The target is the invasion protein IalB from Bradyrhizobium, or possibly one domain of it. The site is a stretch of β-strands bearing the hydrophobic residues I38, I43, L62 and I84, bordered by loops that carry R36, G66, S86 and R121.

Target sequence: MMRENNAGGYMRANQVSVLAMMLFAGTVCAHAKDERQIVGSWIVSNNEDRFGKGGTFVAAVLDQNGGTALAVRCIEKDLSIAVIDSSQDPKPLKVGTAYVVKMRTDKEPIMTTAGKAIGDRLIQFDTQADMVRTIRKGRETAIRLENDNGVSRTLIFPTKGNMKALARVADECNLD

The binder is a 112-residue nanobody, numbered sequentially along its chain rather than by an antibody scheme.

Starting design: EVQLVESGGGLVQAGGSLRLSCVASGINVEFVFIAWYRQPPGNERDWVATIFLDRINYADSVKGRFTVSRDNAKNTLYLQMNSLEPEDTATYYCWDALNDIWGQGTLVTVSS

The predicted pose of the binder on its target:
């Protein structure tokens, strides 16, 4: 998924009129507002797609210092891990910037993969299913991002609640 | 689906205040990962502030002058902007990080 730098990206708008909101008012139950949930340290956002493309299932957790989130996503059956950096630098990332990503969950072996800036604040990893399985089993995941210029930073994500938080991603992206 | 609509922008003199609103639908602002950004004329979009659940972080350039708050009953986030300066002139956007959804923006012009 590629995000444009402009306000609004690919997606238009917002479009859906106030009238459409009124048409659904009578069918919304008290719990329907909560496609989002808190599970331990995670926000979980699940959005089904009735037309067969597979929906969007996301769990995100904030690093210890705040300002950066680790997201594990199953988007239209495509598994990905991303870092969402809302505060590292006021300026947007340069799309296409490459990273070496090192991941360590608890005392498990270090896993290495590539990452790329794919939006203003989004770095997506080349994601292997075992990375997600490893995150899902541990209590803390450290991510080190190292760009082409050799500049690196380390992010530490306390991941309490990860088995439950990642259950829909695991199911929808066939991790089990 | 998620929609975010900003409002409250306008013309204000330096030293003045404005409060921006970001009205959300399709999500509950109690369970948010939302950021405020601003785009000065002719420039790229700059981060202003982020709210992740109960944690709020601000860009250094606005700390002490800007405050994020929320009103759950109205499903609205606010950006209170005090001690405004001409460099705060920009279109202000809210962004839902989990769905990668941007609002349309609201223009703030700070005159000297």
């Amino acid at each position: 998924m590629m995000r444009e730098n402009n306000a609004g990206g690919y997606m238009r708008a917002n479009q859906v009129s106030v009238l459409a909101m009124m048409l659904f008012a009578g069918t919304v139950c008290a719990h329907a507002k909560d496609e989002r949930q808190i599970v331990g340290s995670w926000i979980v956002s699940n959005n089904e797609d009735r037309f067969g493309k597979g929906g969007t299932f996301v769990a995100a957790v904030l690093d210890q210092n705040g300002g950066t989130a680790l997201a594990v996503r199953c988007i239209e059956k495509d598994l990905s891990i991303a870092v969402i950096d809302s505060s590292q630098d006021p300026k947007p990332l340069k799309v296409g910037t490459a990273y070496v990503v090192k991941m360590r969950t608890d005392k498990e072996p270090i896993m290495t993969t590539a990452g790329k800036a794919i939006g203003d604040r989004l770095i997506q990893f080349d994601t292997q299913a075992d990375m997600v399985r490893t995150i899902r089993k541990g209590r803390e995941t450290a991510i080190r991002l190292e760009n082409d210029n050799g500049v690196s930073r380390t992010l530490i994500f306390p991941t309490k609640g990860n088995m439950k938080a990642l259950a829909r991603v695991a199911d929808e992206c066939n991790l089990d | 689906e998620v929609q975010l609509v900003e409002s409250g922008g306008g013309l204000v003199q330096a030293g003045g205040s404005l409060r921006l609103s970001c009205v959300a639908s399709g999500i509950n602002v109690e369970f948010v990962f939302i950021a405020w950004y601003r785009q000065p004329p002719g420039n790229e979009r700059d981060w202003v502030a982020t709210i992740f659940l109960d944690r709020i972080n601000y860009a250094d350039s606005v700390k002490g002058r800007f405050t994020v708050s929320r009103d759950n009953a109205k499903n609205t986030l606010y950006l209170q902007m005090n001690s405004l300066e001409p460099e705060d002139t920009a279109t202000y956007y809210c962004w839902d990080a989990l769905n990668d959804i941007w609002g349309q923006g609201t223009l703030v012009t700070v005159s000297s």

All structures are computed, and every verdict on binding comes from a prediction of the interface, not a measurement. Each trial mutates the working design, meaning the best nanobody so far, and is compared with it.

## Trial 1: L98P

L98, in the binder's CDR3, rests against target R36 and I43. With proline there, predicted binding is reduced, and the complex can no longer be modelled with confidence. Proline shortens the side chain and constrains the backbone, and either change could unsettle the loop.

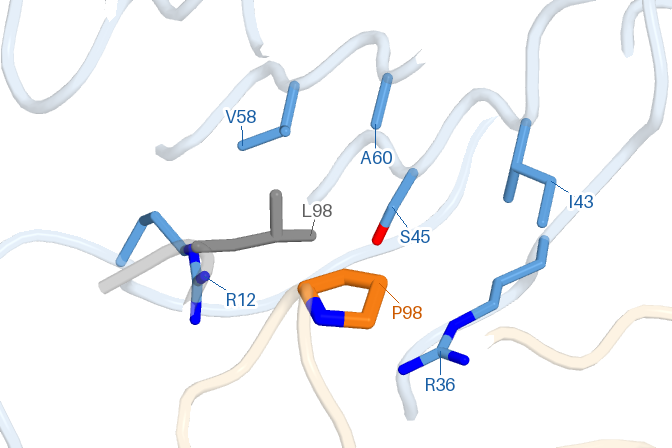
L98P near target R36 and I43, with the old side chain gray, the new one orange and target residues blue. Here and below, any dashes link polar atoms that lie close in one sampled model; the text counts only contacts that most of the models share.

## Trial 2: D96Y

D96Y removes a CDR3 aspartate that forms a salt bridge with target R36. Predicted affinity falls, and no reliable binding geometry emerges. A bulky, neutral tyrosine probably cannot replace the negative charge facing the arginine.

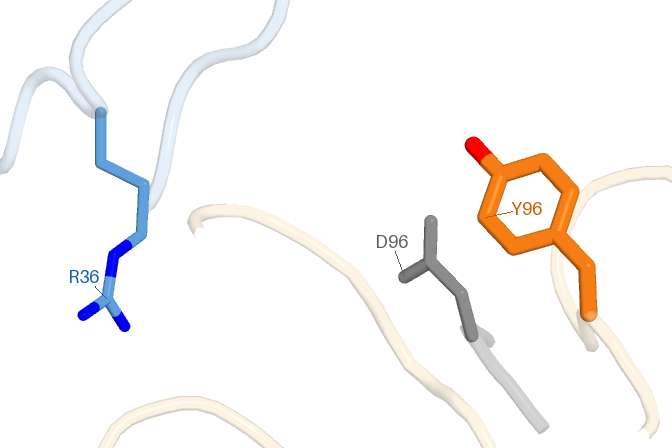
D96Y beside target R36.

## Trial 3: F52L

F52, in CDR2, lies against target I43, V61 and L62. Substituting leucine leaves predicted binding essentially unchanged, and the starting design stays. L52 meets L62 and G67 as the nanobody repositions. Binder W47 trades target S86 for R121, while binder E44 leaves P92. The rearrangement may compensate for the missing ring.

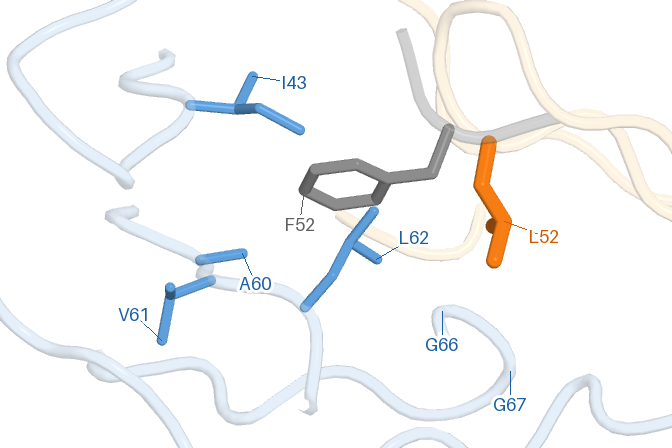
F52L among target I43, V61, L62 and G67.

## Trial 4: F31G+N57Y

F31, in CDR1, touches target I38 and hydrogen-bonds through its backbone to R36, while N57, in CDR2, only grazes G66. After F31G+N57Y, predicted affinity is about level, so neither mutation is kept. G31 merely brushes I43, whereas Y57 lies against G66 and hydrogen-bonds to its backbone. Binder A97 also reaches I84. Losses and gains may cancel, but the two effects cannot be separated.

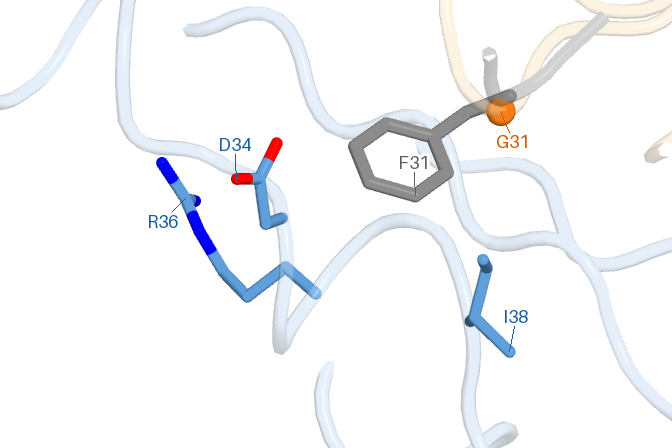
F31G near target D34, R36 and I38.

## Trial 5: D96S

D96S replaces the aspartate paired with target R36 by a small polar residue. Predicted binding is reduced, and the nanobody's placement becomes uncertain. Since serine and tyrosine both fall short despite their different sizes, the lost charge is the likeliest cause.

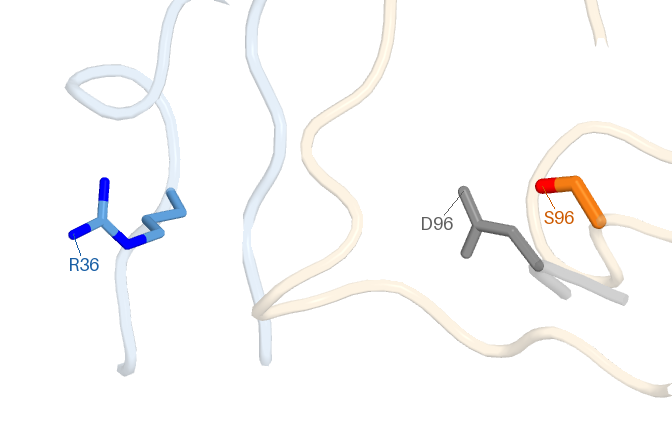
D96S beside target R36.

## Trial 6: L98F

L98F puts an aromatic ring where leucine contacts target R36 and I43. Predicted affinity falls, with no dependable model of the complex. Taken with the proline result, this suggests that the position needs leucine's particular size and shape, not hydrophobicity alone.

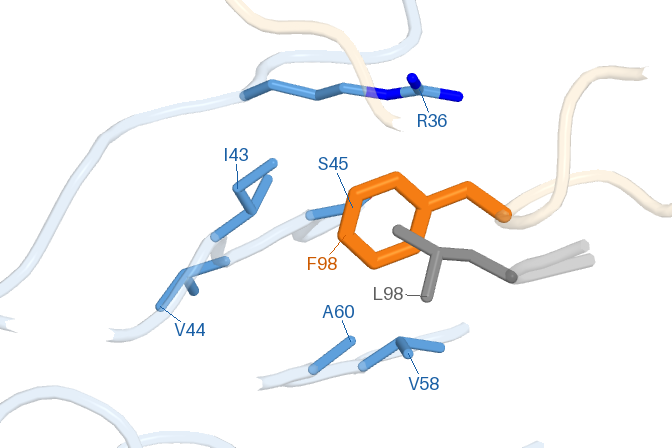
L98F near target R36, I43, S45 and V58.

## Trial 7: N28S

N28, in CDR1, has no consistent contact with the target. Changing it to serine makes no clear difference to predicted binding, and the mutation is not retained. The binder moves, but S28 finds no steady partner either, as might be expected of a polar exchange outside the interface.

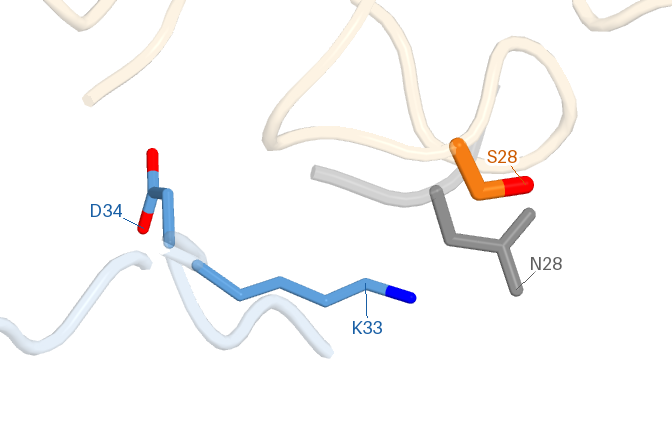
N28S near target K33 and D34.

## Trial 8: N28L

N28L gives the same non-contacting position a hydrophobic side chain. Predicted binding is reduced, and no trustworthy arrangement is found. Contacts do not explain this, although CDR1 may need a small polar residue here to hold its shape.

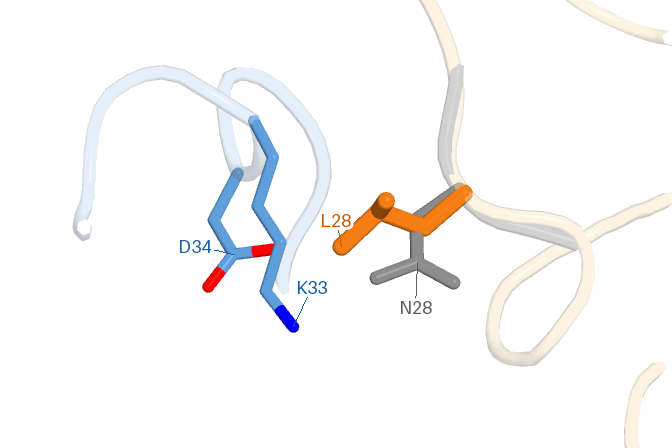
N28L, overlaid on the working design's pose, near target K33 and D34.

## Trial 9: F33K

F33, in CDR1, sits against target A69, I84 and S86. With lysine in its place, predicted affinity falls sharply and the binding mode is left unresolved. The likely cost is twofold: a broad ring is lost, and a charge is brought to a largely nonpolar patch.

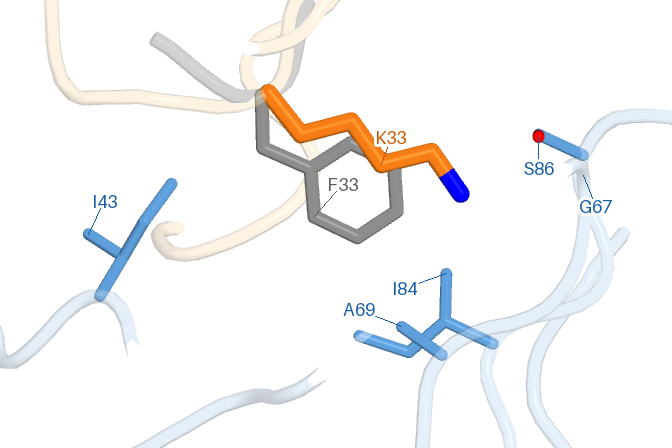
F33K, overlaid on the working design's pose, near target A69, I84 and S86.

## Trial 10: F31V

F31V shrinks the residue that touches target I38 and makes a backbone hydrogen bond to R36. Predicted affinity rises, and this variant becomes the working design. V31 keeps the hydrogen bond and nestles against R36, Q37, I38 and I43. A compact, branched side chain apparently lets CDR1 settle closer to the strands.

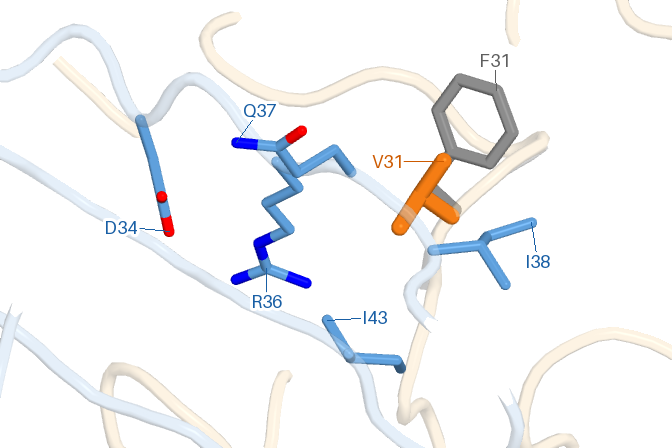
F31V among target R36, Q37, I38 and I43.

## Trial 11: N99E

N99, in CDR3, hydrogen-bonds to target D34. Glutamate improves predicted binding and is carried forward. E99 makes only glancing contact with target R36 and N47, and binder G26 and I27 lose their hold on D34. These contacts do not account for the gain, though extra negative charge near R36 may help.

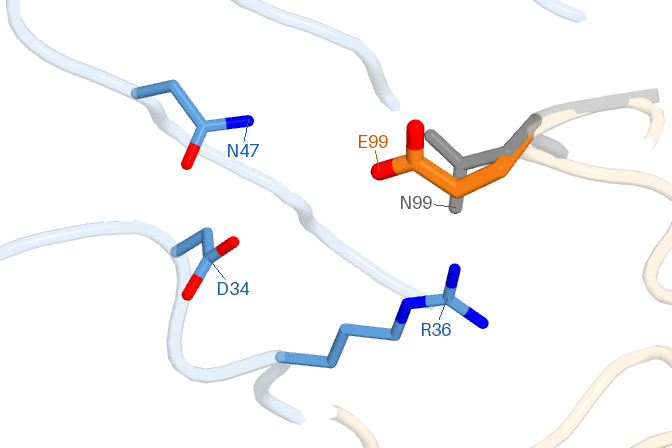
N99E near target D34, R36 and N47.

## Trial 12: L53I+N57F

In CDR2, L53 touches target I38 and I43, and N57 now lies against G66. With L53I+N57F, predicted affinity rises, and both mutations join the working design. I53 keeps the same partners, while F57 covers L62 as well as G66. The added hydrophobic contact is a plausible cause, but neither mutation is tested alone.

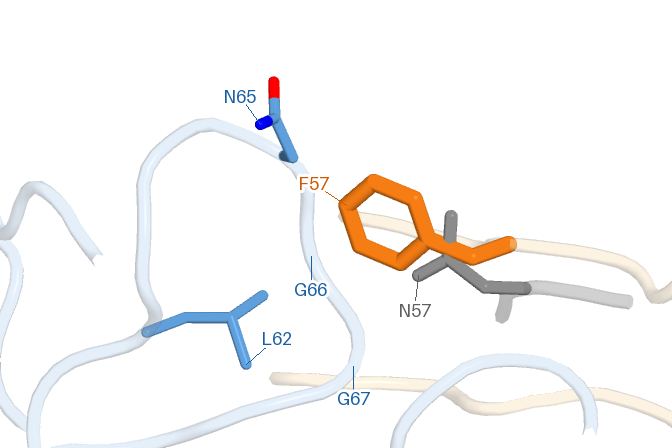
N57F near target L62, N65, G66 and G67.

## Trial 13: F33L

F33L swaps the ring lying on target A69, I84 and S86 for a smaller hydrophobic group. Predicted binding is reduced. L33 only skims I43 and A69, and a salt bridge that binder E99 makes with R36 in the working design disappears. Leucine seems too small to span this patch.

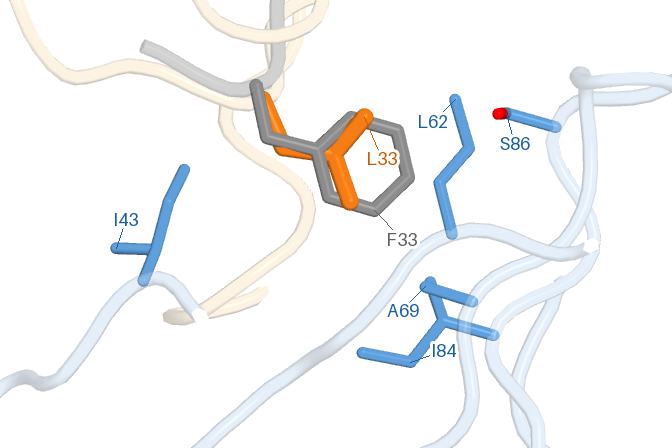
F33L among target I43, A69, I84 and S86.

## Trial 14: F52L

F52L is now made in a design where F52 contacts target I43, A60, V61 and L62. This time predicted affinity falls steeply. L52 retains only L62, and the nanobody shifts. Binder W47, I53 and R55 lose contact with S87, I38 and L62 respectively, although R55 gains a hydrogen bond to the N65 backbone. The intervening mutations seem to have made the interface more dependent on this ring than it is in trial 3.

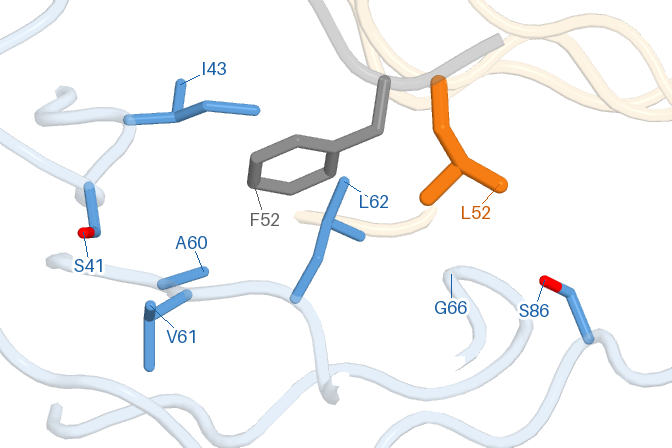
F52L among target I43, A60, V61 and L62.

## Trial 15: I53G

I53G removes the side chain that rests on target I38 and I43. Predicted binding is improved, and glycine is adopted. G53 is scarcely in contact with either residue, and as the binder reorients, its R55 leaves L62 and its L98 leaves I43. Contacts alone do not explain the gain; glycine may relieve crowding or allow a more comfortable CDR2 turn.

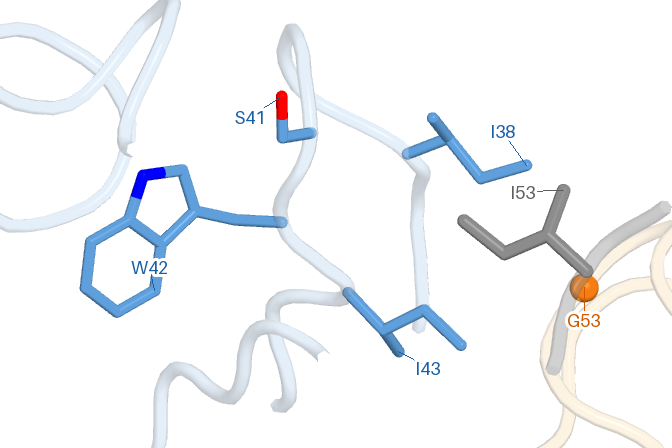
I53G near target I38, S41 and I43.

## Trial 16: V31M

V31M lengthens the side chain seated against target R36, Q37, I38 and I43. A large fall in predicted affinity follows. M31 no longer touches I43, and the nanobody is displaced: its T50 and R55 gain contacts with S86 and L62, while its W95 loses S86. Like the original phenylalanine, methionine probably fits this space less well than valine.

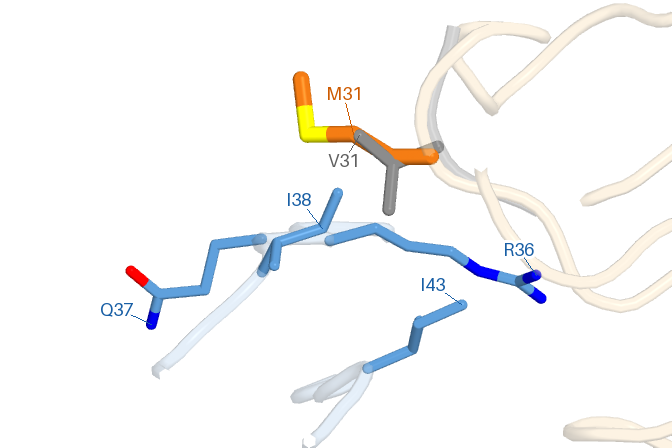
V31M among target R36, Q37, I38 and I43.

## Trial 17: T50H

T50, in CDR2, by now makes only marginal contact with target S86. Predicted affinity rises with histidine, which enters the working design. H50 lies against G67 and S86 and hydrogen-bonds to both S86 and the G66 backbone, while binder F33 leaves I84 as the complex adjusts. The polar ring appears able to bridge two target loops that threonine cannot span.

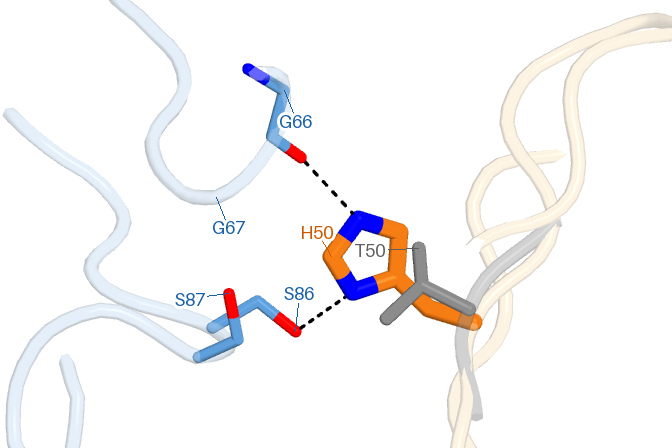
T50H near target G66, G67 and S86.

## Trial 18: F33L+F52L

F33L+F52L replaces two rings: F33, now on target L62, A69 and S86, and F52, on I43, A60, V61 and L62. Predicted binding is greatly reduced. L33 reaches only I84 and L52 only L62. The binder moves, and its framework residues Y37 and E44 lose R121 and P92. The result agrees with trials 13 and 14, though it does not reveal each mutation's share.

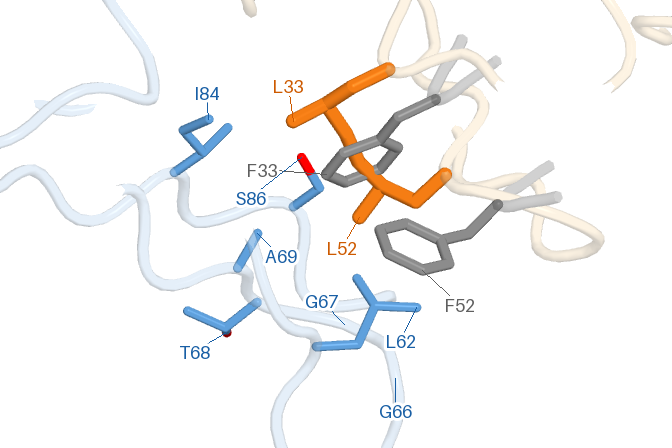
F33L+F52L near target L62, A69, I84 and S86.

## The resulting design

The best design overall is that of trial 17, which differs from the start by F31V+T50H+L53G+N57F+N99E. Its interface is modelled with confidence, and its predicted binding is greatly improved over the starting design.

Final design: EVQLVESGGGLVQAGGSLRLSCVASGINVEVVFIAWYRQPPGNERDWVAHIFGDRIFYADSVKGRFTVSRDNAKNTLYLQMNSLEPEDTATYYCWDALEDIWGQGTLVTVSS

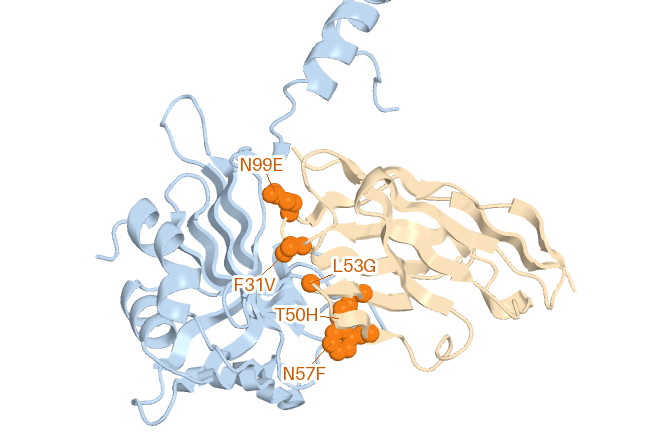
The final complex, with the target pale blue, the binder pale orange and side chains that differ from the start as orange spheres.

## What the target wants from a binder

The predictions favor aromatic rings at binder positions 33 and 52, covering the hydrophobic strands around target I43, L62 and A69. Target R36 is best met by a negative charge at position 96, with leucine at 98 alongside. Position 31 suits a short, branched valine against R36, Q37, I38 and I43. The G66 loop favors histidine at 50, which links it to S86, and probably phenylalanine at 57, although that residue is tested only in combination. Glycine at 53 and glutamate at 99 also help, for less evident reasons. Binder I27, Y37, E44, W47 and W95 complete the modelled interface but are never varied.

The same predictions argue against removing the charge at 96, placing proline or phenylalanine at 98, lengthening the side chain at 31, or putting lysine at 33 or leucine at 28. They also disfavor reducing the rings at 33 and 52 to leucine, even though the starting design tolerates that change at 52.